Student: The target is replication protein A 70 kDa DNA-binding subunit from ants: MYNLTEGALEKIMRDIDVPNPVLQVLSYKKLPRNANKDGSGNDRFRLLISDGQKLNSFTMLSAQLNDLITKNILNDYAICEITKYFMSSVYNNGEYKRVMLILDMEVLVSGDQVGNKIGNPTNIEMKP

The starting binder is a nanobody, numbered sequentially: EVQLVESGGGLVQAGGSLRLSCVASGIIDGMEEMAWYRQPPGNERDWVATIAGRYTFYADSVKGRFTVSRDNAKNTLYLQMNSLEPEDTATYYCWDFFQDIWGQGTLVTVSS

Computed backbone of the complex, before any changes:
Amino acid sequence: MYNLTEGALEKIMRDIDVPNPVLQVLSYKKLPRNANKDGSGNDRFRLLISDGQKLNSFTMLSAQLNDLITKNILNDYAICEITKYFMSSVYNNGEYKRVMLILDMEVLVSGDQVGNKIGNPTNIEMKP
Amino acid sequence: EVQLVESGGGLVQAGGSLRLSCVASGIIDGMEEMAWYRQPPGNERDWVATIAGRYTFYADSVKGRFTVSRDNAKNTLYLQMNSLEPEDTATYYCWDFFQDIWGQGTLVTVSS
Repeated sequence: MYNLTEGALEKIMRDIDVPNPVLQVLSYKKLPRNANKDGSGNDRFRLLISDGQKLNSFTMLSAQLNDLITKNILNDYAICEITKYFMSSVYNNGEYKRVMLILDMEVLVSGDQVGNKIGNPTNIEMKP
Repeated sequence: EVQLVESGGGLVQAGGSLRLSCVASGIIDGMEEMAWYRQPPGNERDWVATIAGRYTFYADSVKGRFTVSRDNAKNTLYLQMNSLEPEDTATYYCWDFFQDIWGQGTLVTVSS
């Protein structure tokens, strides 16, 4: 069993830097495209991540990392080291949401090898 | 609504320099991750550079020659292109990640 960086997500959501956290990516979802696009451009992916204690579903994969998904390097239950990230505030439908943006990561263990969710993490419900 | 407008393209000789601008208009919130892409004639759109927070990233083909930056007070993204090569000939587009919008592009032609 890999050692996830437990507690990392609560710290990150409170703007406390956690260098290179090891997290589990439980799943991902492709976001719908802007209706005014002609179909060109980059897909955007939202991740559900876990530190073993907490979940965060307001996590986005930066577009330059999309090939991790399209080449099936990053898949459900993968254990990843997040090597660059930051928190951004995004205005949507009249409110700000805090979004974790992952800019660089390494897949340490393929999700096929992990096979399930580690621990019983619960949702982070904190708002900015 | 946010709109992106690129400018600064043109004809330049190999070895020359050009600075592209991308001005965002409208509601500006969410410009935390922006990128430059380019589409060479007859080819697909390729990633060039990304700026996100304090971080910058570059495609291998432009690393050391191109610099992405932004001026948040002017809502403007820049691409400084040095040591241009004919292979850099393309239409250059800026893209905002969170709004998922593109500019109309600016043509760069590098002659030998």

Where do they meet?

Tutor: The target offers a hydrophobic strand surface around Met60, Phe86, Val90 and Leu101, bordered by Lys84, Gln64 and a polar loop carrying Asn34, Lys37 and Arg44. All structures and outcomes here are computed, with no experimental confirmation.

Student: In the first trial, does the nanobody retain less affinity with Asp29Arg and Phe98Arg?

Tutor: Yes, less is predicted, and no reliable pose emerges. Asp29 in CDR1 hydrogen-bonds to target Tyr96, while Phe98 in CDR3 rests against target Val90, Val99 and Leu101. A charge probably suits that greasy patch poorly.

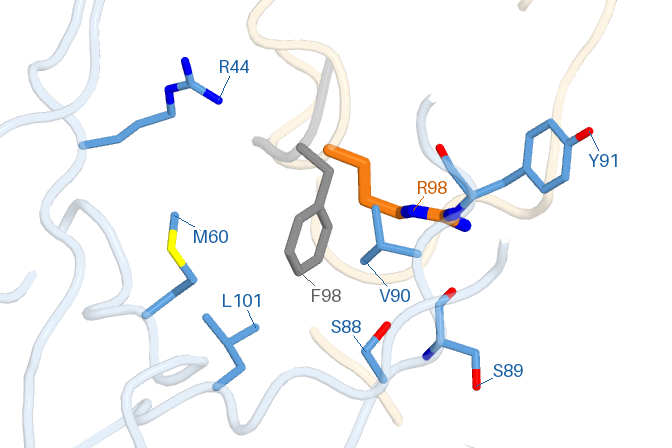
Phe98Arg overlaid on the earlier pose near target Val90 and Leu101, with old side chains gray, new ones orange and target residues blue. The close-ups each come from a single predicted structure, whose polar contacts are dashed; the text follows the consensus of the predictions, so the two can differ.

Student: Would Gly53Trp with Phe57Met mature affinity?

Tutor: No, predicted affinity erodes, and the placement becomes uncertain. In CDR2, Gly53 grazes target Phe86, and Phe57 lies against target Lys84 and Leu103. Tryptophan may not fit, but the two effects cannot be separated.

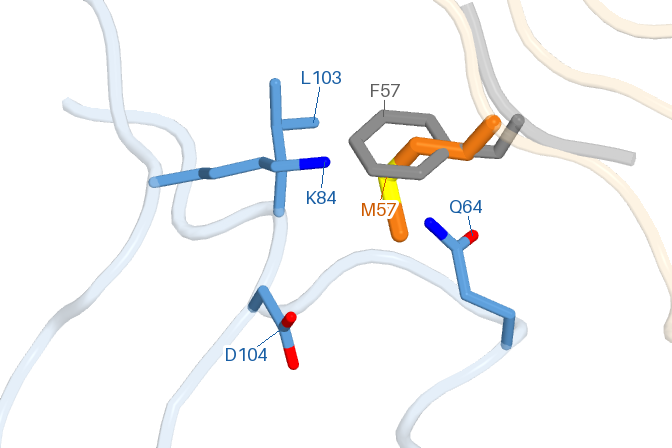
Phe57Met near target Lys84 and Leu103.

Student: Do Glu32Phe and Tyr55Gly enhance binding?

Tutor: No, they reduce modelled binding, leaving no dependable pose. Glu32 contacts target Phe86 and Ser88, and Tyr55 covers target Lys84 and Leu103. Glycine offers no side chain there and may loosen CDR2.

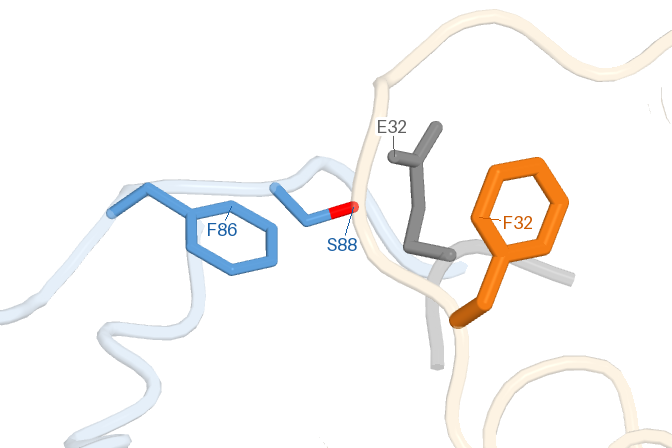
Glu32Phe beside target Phe86 and Ser88.

Student: Do Phe98Lys and Asp100Tyr enhance affinity over the starting design?

Tutor: No, predicted affinity is diminished, without a settled pose. Lysine brings charge to Phe98's hydrophobic site, and tyrosine cannot reproduce Asp100's salt bridges to target Lys37 and Arg44. Either could be costly.

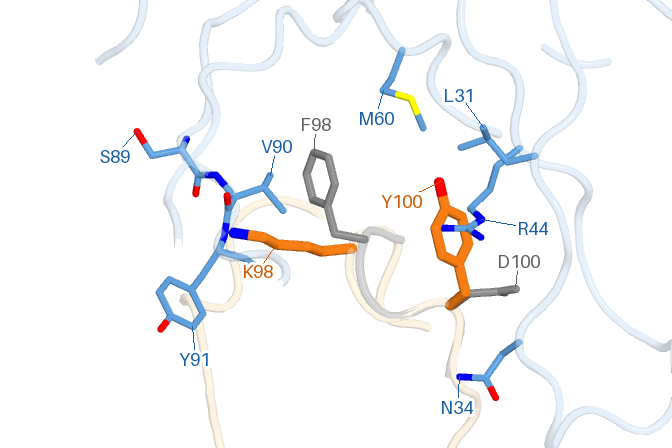
Asp100Tyr and Phe98Lys overlaid on the earlier pose near target Arg44 and Val90.

Student: How do Glu32Leu, Tyr55Asn and Phe97Tyr affect the bound state?

Tutor: It is greatly stabilised in the prediction, making this the working design. Tyr97 keeps the ring contacts with target Arg44, Met60 and Ala63 and adds a hydrogen bond to the target's Leu61 backbone. Asn55 hydrogen-bonds to target Lys84, as binder Thr50 now does to target Gln64, while Leu32 only brushes target Ser88. The new polar pairings plausibly help, though no single mutation can be credited.

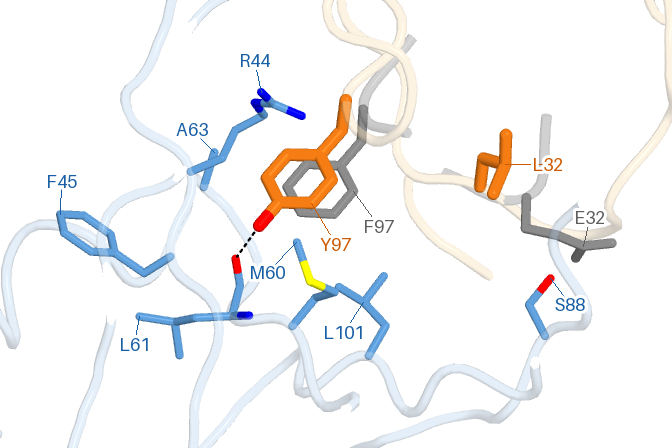
Phe97Tyr and Glu32Leu near target Arg44, Leu61 and Ser88.

Student: Does a variant with Phe57Tyr, Tyr97Trp and Phe98Leu retain less affinity?

Tutor: Yes, far less is predicted, and its position is unclear. In the working design Phe57 touches target Gln64, and Phe98 target Val90. Tryptophan removes the Tyr97 hydroxyl and leucine shrinks its neighbour, so CDR3 may fit less well.

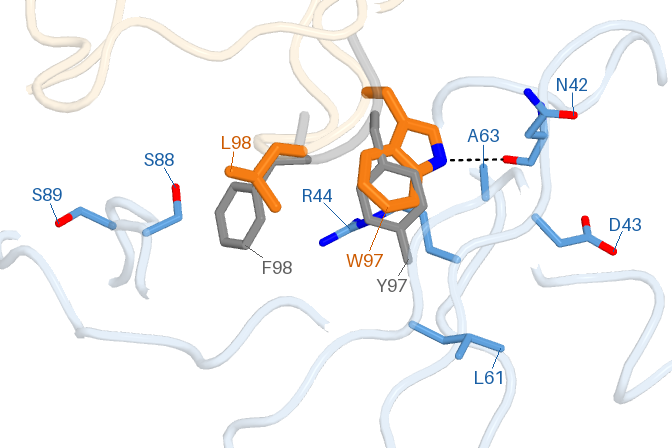
Tyr97Trp and Phe98Leu near target Arg44, Leu61 and Ser88.

Student: Would Asp29His with Tyr97Arg be affinity-maturing?

Tutor: Yes, predicted affinity matures, and both carry forward. Arg97 keeps the hydrogen bond to the target's Leu61 backbone and adds bonds to target Asn42 and the Asp43 backbone, suggesting that a long donor suits this spot. Residue 29 stays peripheral, grazing target Tyr91 instead of Ser89 and Val90.

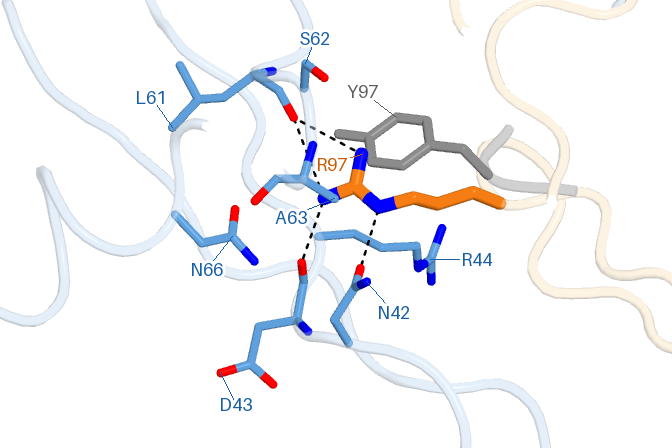
Tyr97Arg among target Asn42, Asp43 and Leu61.

Student: Do Gly30Arg and Glu33Pro enhance binding?

Tutor: No, modelled binding falls sharply, with no trustworthy pose. Gly30 skims target Ser88 to Val90, and Glu33 hydrogen-bonds to target Ser62 and the Ala63 backbone. Arginine could crowd the strand, or proline distort the binder's backbone.

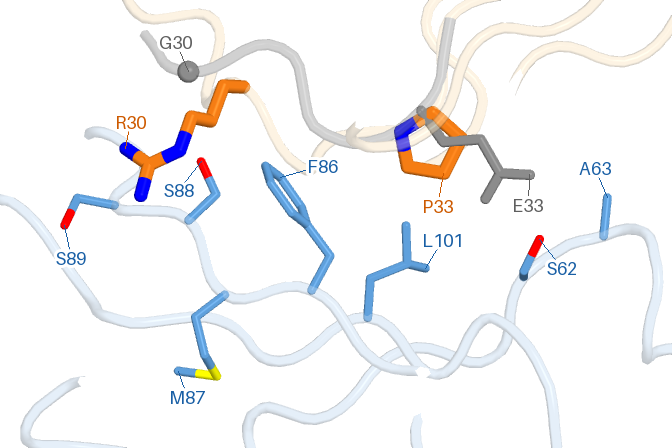
Glu33Pro and Gly30Arg overlaid on the earlier pose near target Ser62 and Ser88.

Student: Do Leu32Ala and Phe57Ala give enhanced affinity?

Tutor: No, it is predicted to be much diminished, and the docking is unresolved. Leu32 now nestles against target Phe86 and Leu101, with Phe57 against target Gln64. Trimming both may sacrifice too much contact.

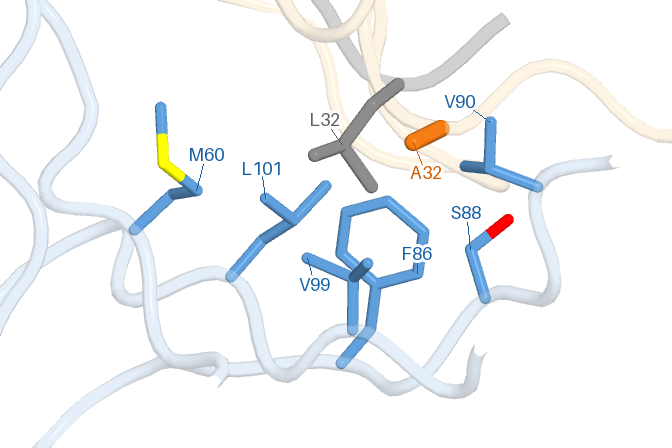
Leu32Ala near target Phe86 and Leu101.

Student: What do Ile28Arg and Phe98Ser do to the bound state?

Tutor: The modelled complex is strongly destabilised and loses its defined arrangement. Ile28 only skirts target Tyr91 and Tyr96, whereas Phe98 covers target Met60, Val90 and Val99. Small, polar serine probably leaves that patch bare.

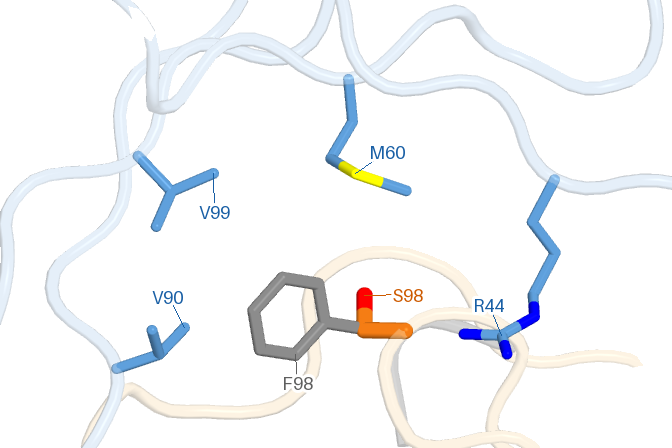
Phe98Ser overlaid on the earlier pose near target Met60, Val90 and Val99.

Student: Does the Glu33Ala, Arg97Tyr variant retain less affinity?

Tutor: No, it is predicted to hold more, and becomes the working design. Ala33 gives up glutamate's hydrogen bonds. Tyr97 loses arginine's bonds to target Asn42 and Asp43, but keeps the Leu61 bond and spreads across target Met60, Ser62 and Leu101. Since Glu33 touched those last two, alanine may make room for the ring. The preferred residue at 97 seems to depend on its neighbours.

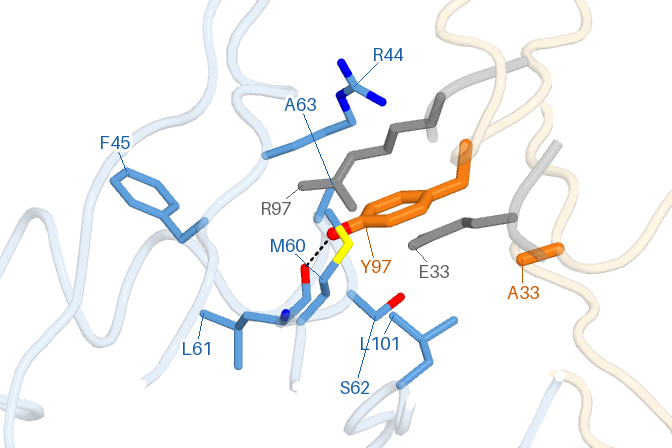
Arg97Tyr and Glu33Ala near target Met60, Ser62 and Leu101.

Student: Would His29Asp with Phe57Ser mature affinity?

Tutor: Yes, it matures in the prediction, and both are kept. Ser57 trades ring contacts with target Lys84 and Leu103 for a hydrogen bond to Lys84, which the binder's Thr56 backbone also engages. That pairing may outweigh the losses at 29, where aspartate touches target Tyr96 but lacks histidine's hydrogen bond to it and contact with Tyr91.

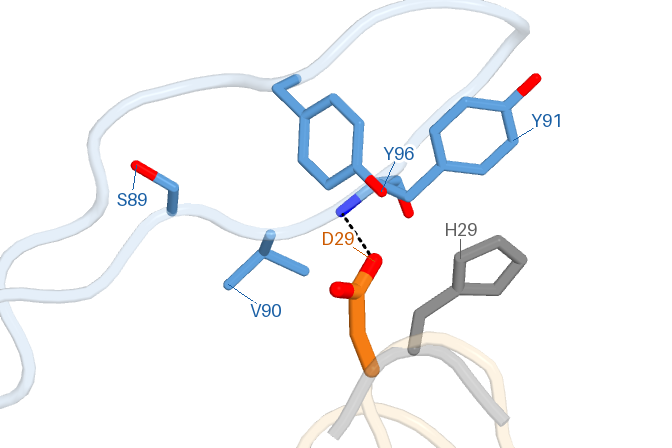
His29Asp near target Tyr91 and Tyr96.

Student: Do Ile28Val and Asp100Leu enhance binding?

Tutor: No, computed binding is greatly reduced, and the pose shifts. Neither residue at 28 makes steady contact. Leu100 meets target Met60, abandoning aspartate's salt bridge to target Arg44 and hydrogen bonds to Asn34, which is the likelier cause.

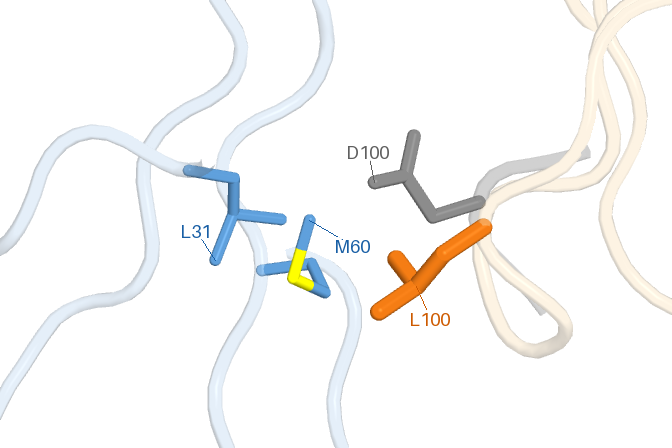
Asp100Leu near target Leu31 and Met60, with the old binder overlaid on the new pose.

Student: Do Asn55Asp and Asp100Tyr show enhanced affinity?

Tutor: No, predicted affinity is far lower, with no clear binding mode. Asn55 sits against target Lys84 and Leu103, where an acid might seem welcome, but tyrosine removes Asp100's charge pairing with target Arg44. Asp55's own effect remains unknown.

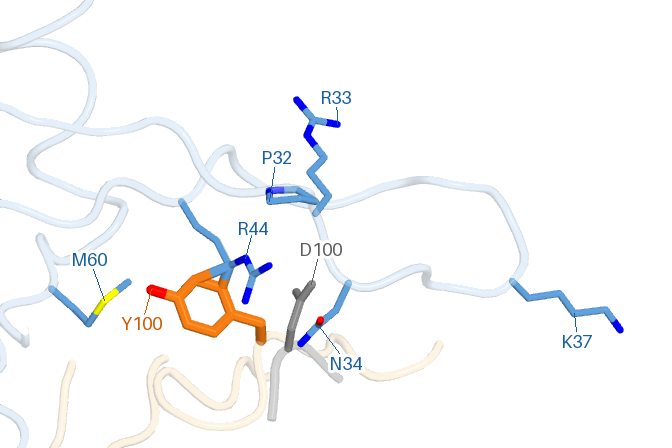
Asp100Tyr near target Asn34, Lys37 and Arg44.

Student: How do Thr50Ser and Phe98Leu affect the bound state?

Tutor: It is heavily destabilised in the model. In CDR2, Ser50 loses threonine's hydrogen bond to target Gln64. Leu98 keeps the backbone bond to target Arg44 but loses contact with target Val90, Val99 and Leu101, so hydrophobicity alone seems insufficient.

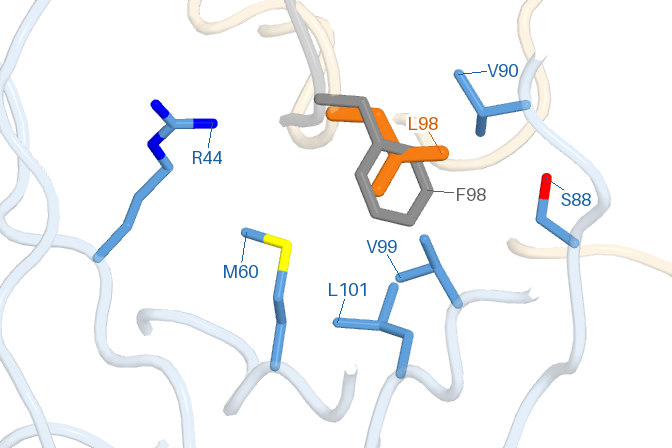
Phe98Leu near target Val90, Val99 and Leu101.

Student: Is less affinity retained with Tyr97Arg, Phe98Tyr and Ile101Thr?

Tutor: Yes, far less by prediction, and no pose is convincing. Arginine replaces the ring against target Met60, Tyr98 brings a hydroxyl to the valine patch, and binder Ile101 only grazed target Asn34 and Lys37. Arg97 featured in an earlier gain, so its changed surroundings or companion mutations may be responsible.

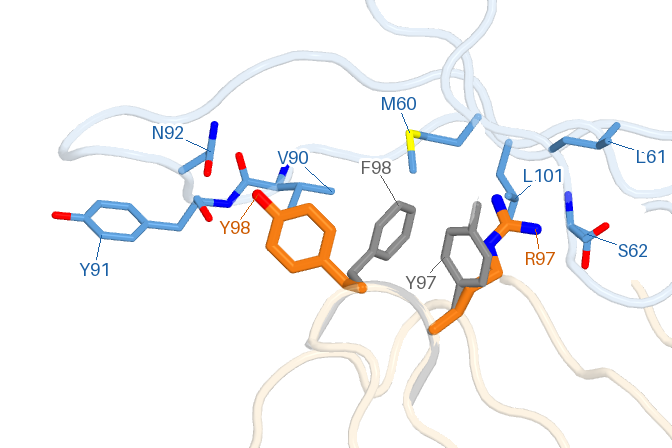
Tyr97Arg and Phe98Tyr overlaid on the earlier pose near target Leu61 and Val90.

Student: Would Trp95Ser, Phe98Trp and Asp100Ile be affinity-maturing?

Tutor: No, predicted affinity erodes severely, leaving the placement in doubt. Serine removes Trp95's broad ring from target Asn42, Arg44 and Ala63, Trp98 may overfill its site, and isoleucine cannot form a salt bridge.

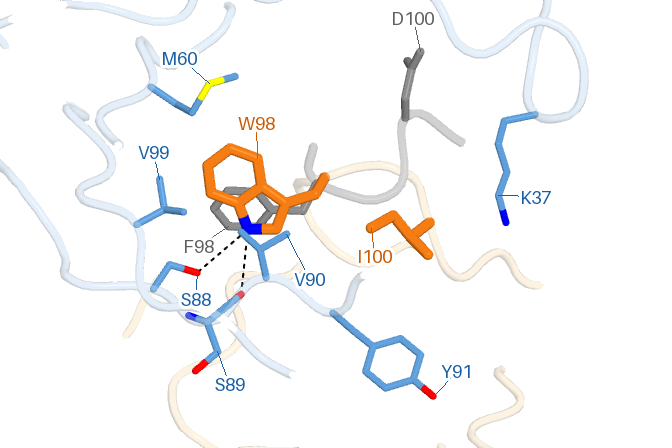
Phe98Trp and Asp100Ile near target Lys37, Met60 and Val90.

Student: Which design is best overall?

Tutor: The one with Glu32Leu, Glu33Ala, Tyr55Asn, Phe57Ser and Phe97Tyr, predicted to bind far better than the start, with a confidently modelled interface: EVQLVESGGGLVQAGGSLRLSCVASGIIDGMLAMAWYRQPPGNERDWVATIAGRNTSYADSVKGRFTVSRDNAKNTLYLQMNSLEPEDTATYYCWDYFQDIWGQGTLVTVSS

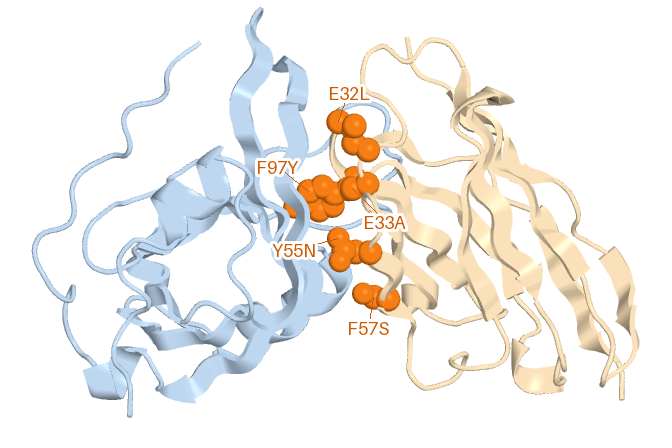
The final complex, target pale blue and binder pale orange, with changed side chains as orange spheres.

Student: What does this target want from a binder?

Tutor: The predictions favor a CDR3 with Trp95 against target Asn42, Arg44 and Ala63, Phe98 on the valine patch, and Asp100 paired with target Arg44. Position 97 suits a long hydrogen-bond donor reaching the target's Leu61 backbone, particularly tyrosine alongside Ala33. In CDR2 they favor modest polar side chains, Asn55 and Ser57 by target Lys84 and Thr50 by Gln64. Framework Tyr37, Trp47 and Trp102 complete the rim.

Avoid replacing Phe98 or Asp100, since every variant doing so is predicted to bind worse, and be wary of Pro33 or added bulk at 30 and 53. Mutations always come in combination here, so each individual preference is an inference.